The target was a HAD family phosphatase from a Nitrososphaerota archaeon.

Target sequence, possibly a single domain of the protein: MHNKSMKVGAVFCNYDGTLARMDTSRELSRIPDELVGTLTRIAAHVPVAIVTMKDYDFIHTRVPFANGWACVGGLEVRLADGRIFRSRVRIQESILEDIQRRLPPGFTVETKRGADGELLGLCVDWRYGTAPHDDFIQALLRELRSRNLYVRYAPPEPFIDALAGRPDEGAAVRTLAQLLGVKGSLVYIGDSVSDNPAFDEADLGICVIHGQELLPITSRAAVQQYELHPFLTSLLLNELEIPDDAWFFLRR

Starting nanobody, numbered sequentially along the chain: QVQLVESGGGLVQAGGSLRLSCAASGRTGDISRSGWFRQAPGKEREFVAVVDWSGGITDYAHSVKGRFTISRDNAKNTVYLQMNSLKPEDTAVYYCAVSAIDTEAGFQYYWGQGTQVTVSS

Modelled complex:
């Protein structure tokens, strides 16, 4: 099989670890200015969308130039034209209150909310506290699951996501592509195993490398973090085409 | 801005080894990835191997995995292709190529003029 030139019809990205560094607090999280500029220009020509576990209020203030946002793992999809597509699921507020009362000091809970204020998810986070014993983590996972929440936990990360419905980044990519009328090849840019369903849906998956572990990431391409902006610049200046020789240099 | 000169090609018997070198000059500080490609007579140019500046990303064409090894010497601005267990099917002109980062133009690609490798049975 030969790699051929590719006319790019959309650029979809994860946020944390892909567009934004993960070494800042939630409030200070942002995209580097050069990426904002380049992605904004790309968004004027083809759909640019974000697939994220964050809710809309968080992600829109940081990536307001996107054409669409799949929030909370796809439980809510928002488009720049104002359309909102949401699951019919929610977490009861009493569950949030129960969890908050039971957490030890040093734990925080980030809520993830939909357009009508409905609770779509919780992120229980201990990154600024003392790491809990594994028995505590396992008990917390069991409790969240017993309340019919969909749990995502990837040790050694210092947080657990619990959602009102099953997150599906692959379905999120499919939904965004359909709603935004994507024509041509879809490029998905992510950085972790949780991006694999989205990589598998894309015509070209690109992993941003953190110089890290043997993780089974399924993208066929990779860039180092410092290569991401030059890649996007080349895409823009080559009329959204990835030529054969550029594709060969993207391989992982 | 970047000039590439390949060397190390030649005639070798099947099962033998060769080491190709590609020396880069000019604005070599901008190079992000280096690779080898080859073109046999009557065939399209095909990918052989790639390595990034850090050495953290390497990849090989399926037909050469386990036999060829790409490496870099950053102090000499040189990329190498160690070719072992050569087969007649490896006969081709081998091209060195690099991608370089330009602050305004993104990735730019530079190619060497090629070096002939001939593997006799």
């Amino acid at each position: 099989m030969h790699n051929k030139s590719m006319k790019v019809g959309a650029v979809f990205c994860n946020y944390d670890g892909t567009l934004a560094r993960m070494d800042t607090s939630r409030e200070l999280s942002r995209i580097p200015d050069e990426l904002v500029g380049t992605l904004t220009r790309i968004a004027a020509h083809v759909p640019v969308a974000i697939v994220t576990m964050k809710d809309y209020d968080f992600i829109h203030t940081r990536v307001p130039f996107a054409n669409g946002w799949a929030c909370v793992g796809g439980l809510e999809v928002r488009l720049a034209d104002g359309r909102i597509f949401r699951s019919r699921v929610r977490i009861q507020e009493s569950i949030l209150e129960d969890i908050q009362r039971r957490l030890p000091p040093g734990f925080t809970v980030e809520t993830k909310r939909g357009a009508d204020g409905e609770l779509l998810g919780l992120c229980v986070d201990w990154r600024y506290g003392t790491a809990p014993h594994d028995d505590f983590i396992q008990a917390l996972l069991r409790e969240l699951r017993s309340r019919n929440l969909y749990v995502r936990y990837a040790p050694p990360e210092p947080f657990i996501d619990a959602l009102a419905g099953r997150p599906d980044e692959g379905a999120a990519v499919r939904t965004l592509a359909q709603l935004l009328g994507v024509k041509g090849s879809l490029v998905y840019i992510g950085d972790s195993v949780s991006d694999n369903p989205a990589f598998d849906e894309a015509d070209l998956g690109i992993c941003v490398i953190h110089g890290q572990e043997l993780l089974p990431i399924t993208s066929r391409a990779a860039v180092q973090q410092y290569e991401l902006h030059p890649f996007l610049t080349s895409l823009l200046l080559n009329e959204l085409e990835i030529p054969d020789d550029a594709w060969f240099f993207l391989r992982r | 801005q970047v000039q590439l000169v390949e060397s190390g090609g030649g005639l070798v018997q099947a099962g033998g080894s060769l080491r190709l070198s590609c020396a880069a000059s000019g604005r070599t500080g901008d190079i992000s990835r280096s690779g080898w490609f080859r073109q046999a007579p009557g065939k399209e140019r095909e990918f052989v191997a790639v390595v990034d500046w850090s050495g953290g990303i390497t990849d090989y064409a399926h037909s050469v995995k386990g036999r060829f090894t790409i490496s870099r010497d950053n102090a000499k601005n040189t990329v190498y292709l160690q070719m072992n267990s050569l087969k007649p099917e490896d006969t081709a002109v081998y091209y060195c190529a690099v991608s370089a980062i330009d602050t305004e133009a993104g990735f730019q690609y530079y190619w060497g003029q090629g070096t002939q490798v001939t593997v006799s049975s």

All structures and binding effects here were computed, not measured, and may be mistaken.

The S32->R/D52->E variant showed reduced predicted binding to the target. In the starting design, S32 in CDR1 had grazed target Y226 and E227, and D52 in CDR2 had hydrogen-bonded to target Q224. The variant could not be placed reliably, so its contacts were unknown. Both side chains grew longer, and either may have crowded this patch. The starting design remained the working design.

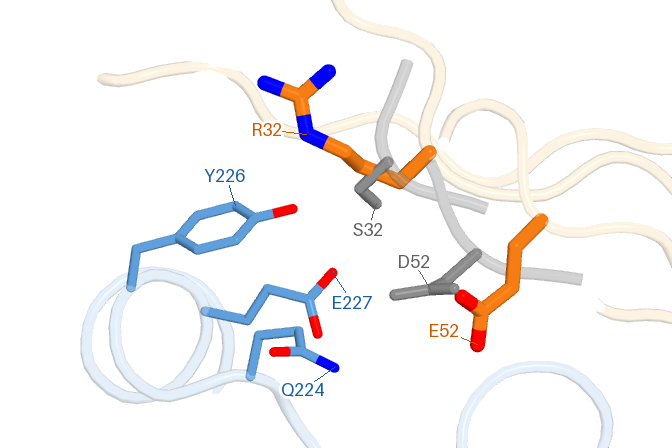
S32->R/D52->E near target Q224, Y226 and E227, with old side chains in gray, new ones in orange and target residues in blue. In every panel, a dashed line is a polar contact in that particular model; some don't hold up in repeat predictions, and the text doesn't count them.

With S32->K/I57->E in place, the binder was predicted to fall far short of the working design. I57 in CDR2 had rested against target A222 and Q224, and the variant had no dependable pose. Trading that nonpolar contact for a charge could have been costly, as could replacing the small S32 with a long lysine. Neither substitution was kept.

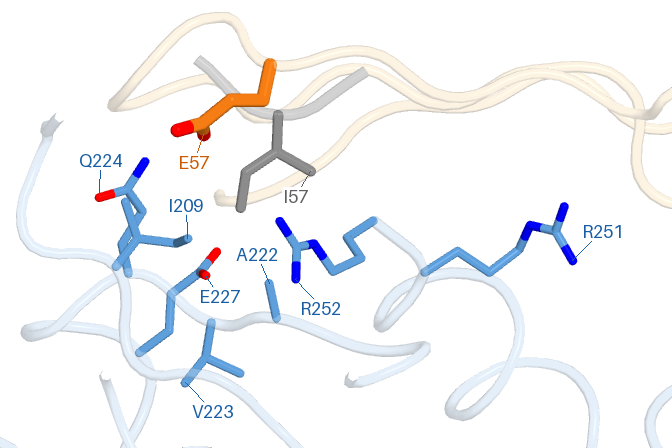
I57->E laid onto the earlier design's pose, with target I209, A222, V223, Q224, E227, R251 and R252.

The model said G106->N greatly weakened the interface. G106 in CDR3 had only brushed P230, T233 and S234 on a target helix, yet this substitution alone left the binding mode uncertain. Glycine may have allowed a close approach or a loop shape that asparagine disturbed. The glycine stayed.

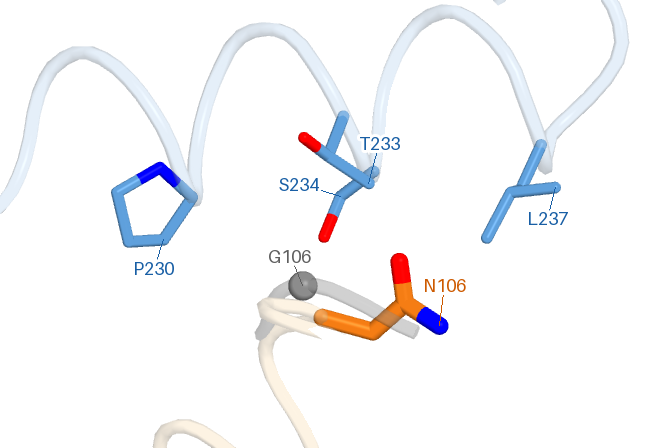
G106->N beside target P230, T233, S234 and L237.

The D52->L variant showed improved predicted binding. Leucine gave up the hydrogen bond to target Q224 and lay against that residue instead. Binder S32 settled against target Y226 and E227 and gained a backbone hydrogen bond to Q224, while binder R33 lost its contact with target L250, and binder Y109 its contact with target D245. Aspartate is costly to strip of water, so a nonpolar side chain of similar size may have let CDR1 and CDR2 seat more closely. This became the working design.

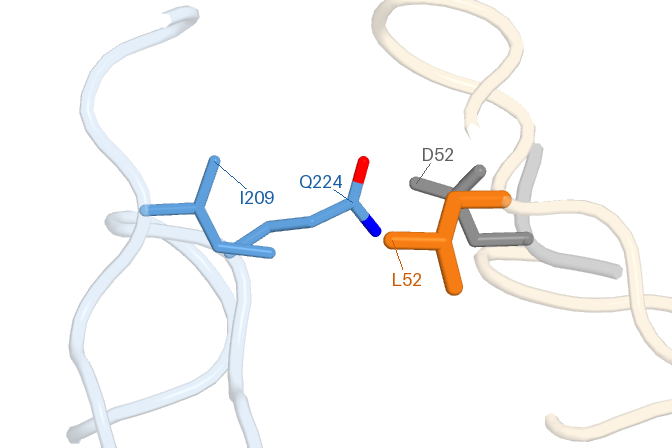
D52->L next to target I209 and Q224.

With S34->P in place, the binder was predicted to do much worse than the working design. Neither residue at this CDR1 position made a lasting contact with the target. However, binder S32 lost its new hold on target Q224, Y226 and E227, and added contacts from binder I57 to target E213 and binder W111 to target F248 did not compensate. Proline restricts the backbone and lacks an amide hydrogen, so it probably displaced the neighboring residues. It was dropped.

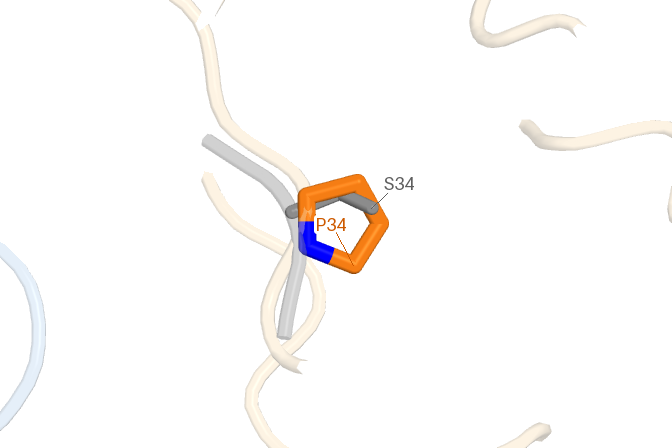
S34->P, with no target residue close enough to be drawn.

According to the model, L52->H/Y109->E weakened the interface severely. Histidine only skimmed target I209, Q224 and E227, and the backbone bond from binder S32 to Q224 disappeared. In CDR3, E109 retained the tyrosine's contacts with target A246 and F249 and added a hydrogen bond to the A246 backbone, but it brought a negative charge close to target D245. Looser packing and charge repulsion were both plausible causes, and the pair was discarded.

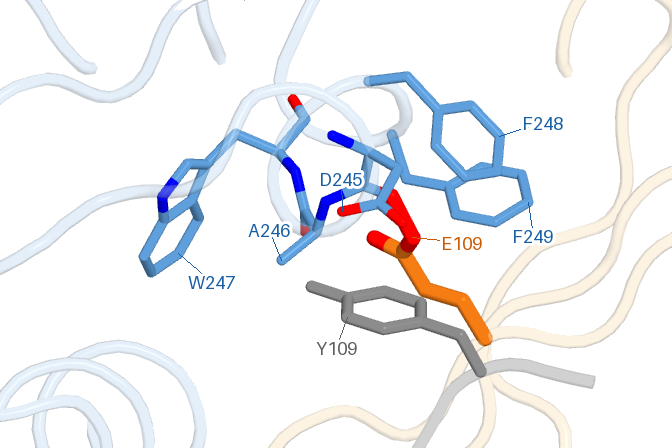
Y109->E among target D245, A246, W247, F248 and F249.

The R33->M variant showed sharply reduced predicted binding. R33 in CDR1 had formed a salt bridge with target E227, hydrogen-bonded to the backbone of target A222 and F249, and leaned on F249. With methionine, no trustworthy pose emerged. Methionine offers a long flexible chain but no charge or hydrogen-bond donors, which suggested that the arginine's polar end anchored the interface. R33 was retained.

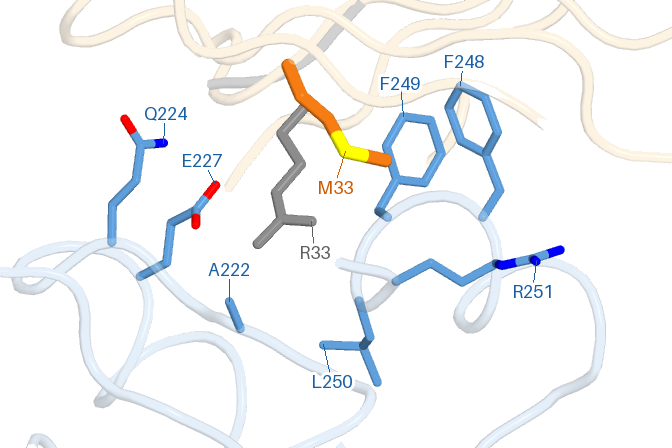
R33->M laid onto the earlier design's pose, with target A222, Q224, E227, F248, F249, L250 and R251.

With S54->I/Y109->T in place, the binder was predicted to underperform the working design. I54 in CDR2 preserved the serine's backbone bond to target Q224 and its contact with target Y226. T109 gave up target A246 and F249 and hardly reached D245 and W247. The binder also moved on the target: its T103 met target P230 and its F107 pressed against target S234 and L235, while its S32 came away from Q224, Y226 and E227. The gains in CDR3 apparently did not repay the losses, and neither substitution was carried forward.

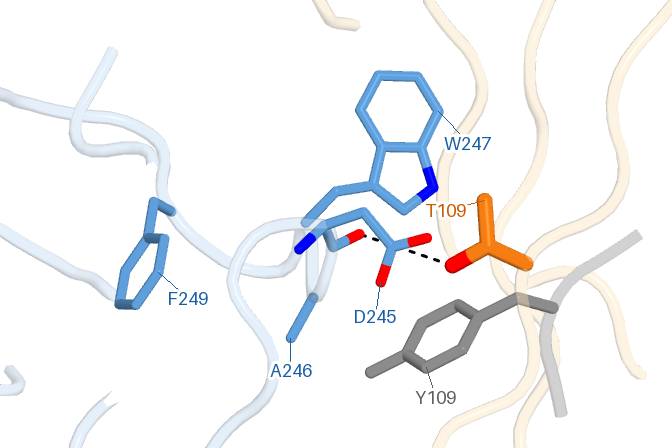
Y109->T near target D245, A246, W247 and F249.

The model said S32->K/T103->G weakened the interface substantially. S32 had been nestled against target Y226 and E227, hydrogen-bonding to E227 and, through its backbone, to Q224. T103 in CDR3 had only a glancing contact with target H229. The variant yielded no reliable pose, like the earlier ones with a long basic residue at 32. That pattern suggested too little room there despite the nearby glutamate, although each case included a second substitution. The working design was unchanged.

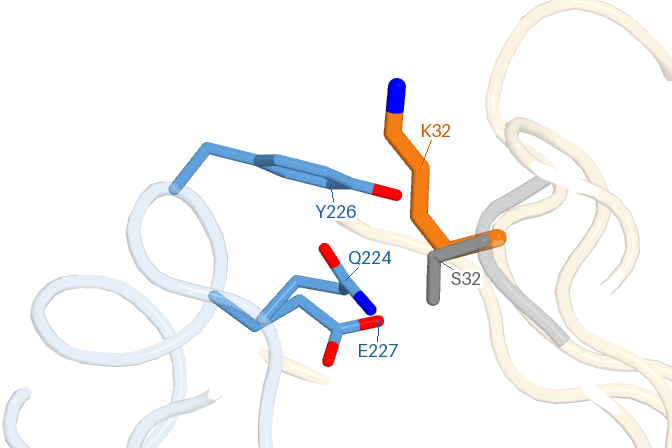
S32->K beside target Q224, Y226 and E227.

The S54->I/A105->T variant showed weaker predicted binding. I54 again reproduced the serine's contacts with target Q224 and Y226, and T105 in CDR3 remained, like alanine, at the fringe of target T233, S234 and L237. The backbone bond from binder S32 to Q224 was lost. Both variants containing I54 lost that bond, hinting that a branched side chain there disturbed CDR1, but it was never tested alone. The pair was set aside.

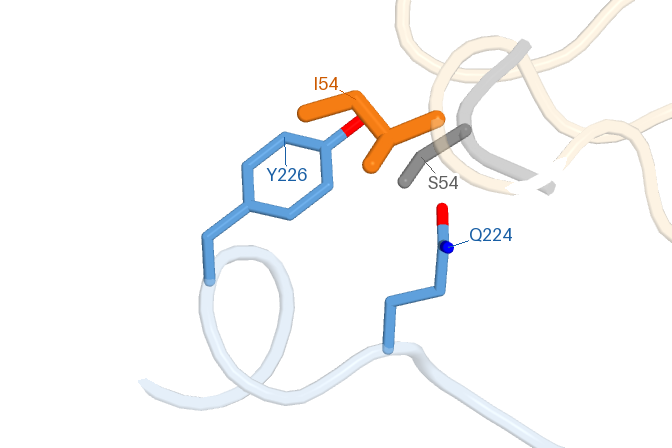
S54->I next to target Q224 and Y226.

With S99->I/Y109->P in place, the binder was predicted to outperform the working design. I99 in CDR3 still touched target F249, now offering the ring a larger nonpolar surface. P109 left target A246 and F249 and sat against D245, without the like charge that glutamate had brought. Binder I57 also picked up target E213. Better hydrophobic packing or a stiffer CDR3 could have explained the gain, and the substitutions were not separated. Both joined L52 in the working design.

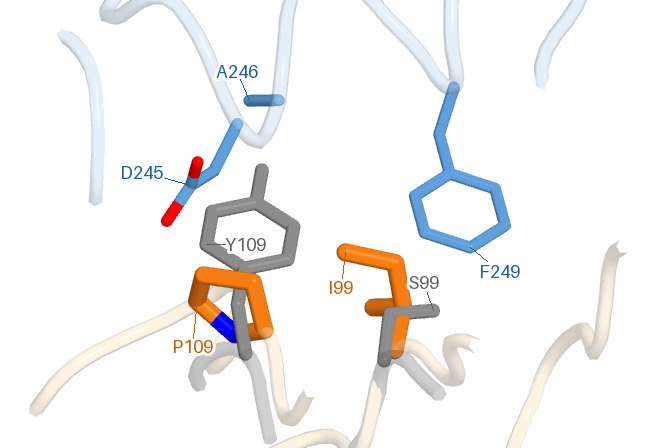
S99->I/Y109->P with target D245, A246 and F249.

The model said E104->A/G106->D weakened the interface. Position 104 in CDR3 stayed peripheral, keeping a faint contact with target T233 and losing one with L237. D106 hydrogen-bonded to target S234 and lay against S234 and L237, but binder F107 lost its own backbone bond to S234, and binder I57 left target E213. Together with the asparagine result, this suggested that a side chain at 106 interfered with how the loop met the helix. Neither substitution was adopted.

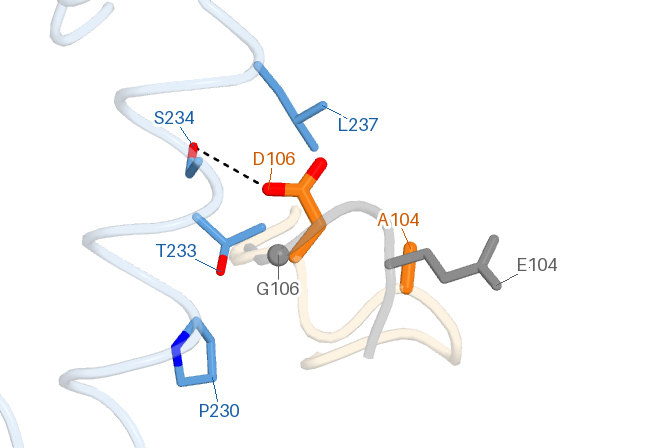
E104->A/G106->D along target P230, T233, S234 and L237.

The G35->E/D59->P variant showed much weaker predicted binding. G35 in CDR1 had scarcely touched target F249, whereas glutamate reached F248 and formed a salt bridge with target R251. In CDR2, proline removed the salt bridge from D59 to target R252 and only grazed R251. The new ion pair was evidently not enough. Partly burying a glutamate or putting proline into a binder strand may have carried a large cost, and both were dropped.

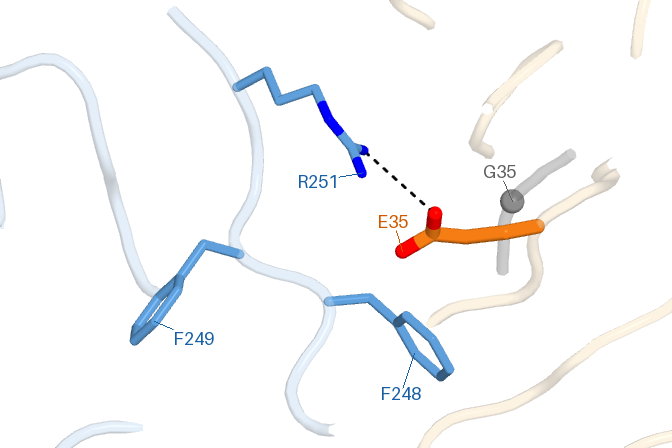
G35->E with target F248, F249 and R251.

With V50->L/A97->I in place, the binder was predicted to roughly match the working design. Position 50 in CDR2 exchanged target F249 for L250, and position 97 in CDR3 lost F249 without finding a stable partner. Framework residue F37 gained target D245, and binder D59 gained a hydrogen bond to the target R251 backbone. The larger side chains seemed to rearrange contacts with the target's C-terminal tail for no net benefit, so V50 and A97 stayed.

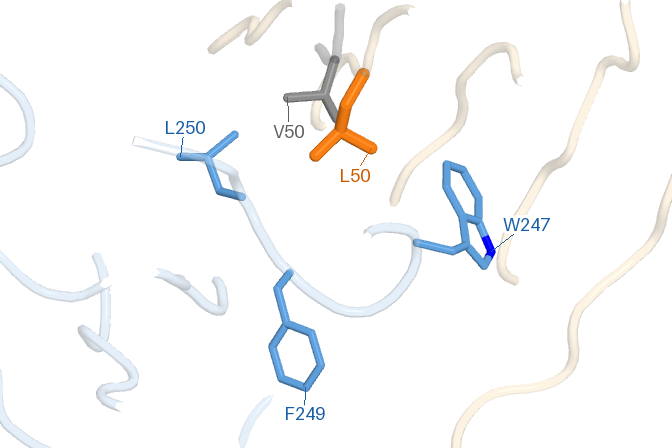
V50->L near target W247, F249 and L250.

The model said I101->V/F107->M strengthened the interface. In CDR3, the smaller V101 kept the isoleucine's contacts with target Y226 and P230. M107 kept those of phenylalanine with target E227, P230 and F231, along with the backbone bond to S234, and also reached F248. Elsewhere, binder L52 met target L250, binder P109 met target W247, and binder D59 bonded to the R251 backbone. Flexible methionine may have fitted between helix and tail better than a rigid ring, though the valine could also have contributed. Both were kept.

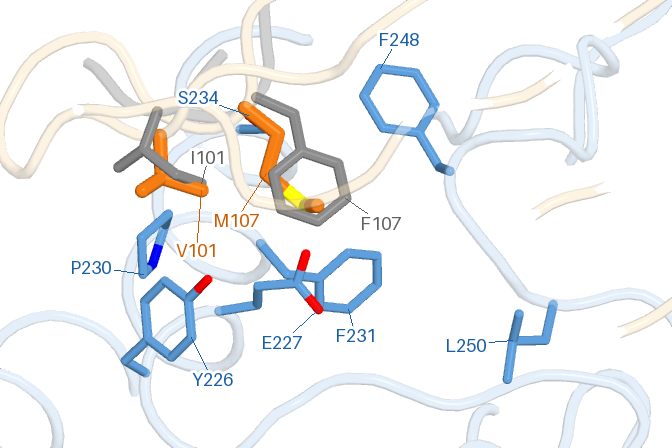
I101->V/F107->M with target Y226, E227, P230, F231, S234, F248 and L250.

That variant was the best overall. It carried D52->L/S99->I/I101->V/F107->M/Y109->P, had a confidently modelled interface, and was predicted to bind far better than the starting design.

Final sequence: QVQLVESGGGLVQAGGSLRLSCAASGRTGDISRSGWFRQAPGKEREFVAVVLWSGGITDYAHSVKGRFTISRDNAKNTVYLQMNSLKPEDTAVYYCAVIAVDTEAGMQPYWGQGTQVTVSS

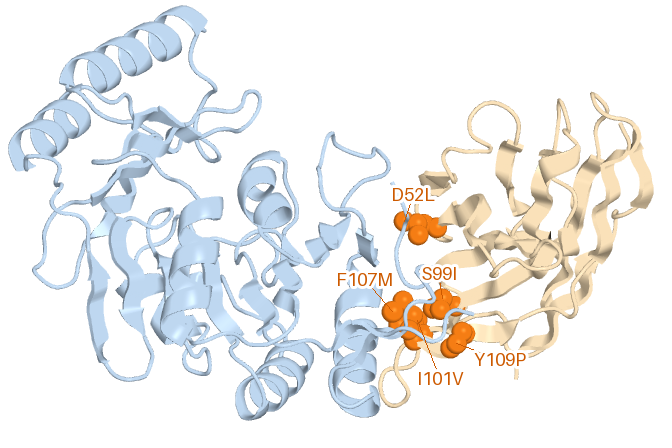
The whole final complex, with the target in pale blue, the binder in pale orange and the side chains that differ from the start as orange spheres.

Against this target, the predictions favored a polar anchor surrounded by closely fitting nonpolar side chains. The anchor was binder R33, which in the final model paired with target E227 and bonded to the backbone of A222 and F248. Around target Q224, they favored leucine over aspartate at binder position 52, with small serines at 32 and 54 making backbone hydrogen bonds. Binder I57 covered target I209, Q212 and L214 nearby.

Along the target helix, the preferred arrangement was hydrophobic V101 and M107 against the face bearing Y226, P230 and F231, with glycine at 106 and the backbone of 107 bonded to target S234. The target's tail was best met by mostly nonpolar residues: binder F37, A97, I99 and P109 around W247, and V50 and L52 against L250, with D59 contacting R251. Tail contacts changed between models, so those exact pairings were less certain.

The predictions most clearly disfavored replacing R33 with methionine, or introducing proline at 34 or asparagine at 106. On the weaker evidence of paired substitutions, they also disfavored long basic residues at 32, isoleucine at 54, glutamate at 35, 57 or 109, histidine or glutamate at 52, aspartate at 106, and proline at 59. A new hydrogen bond or salt bridge did not make a variant better in the model when an existing one was lost alongside it.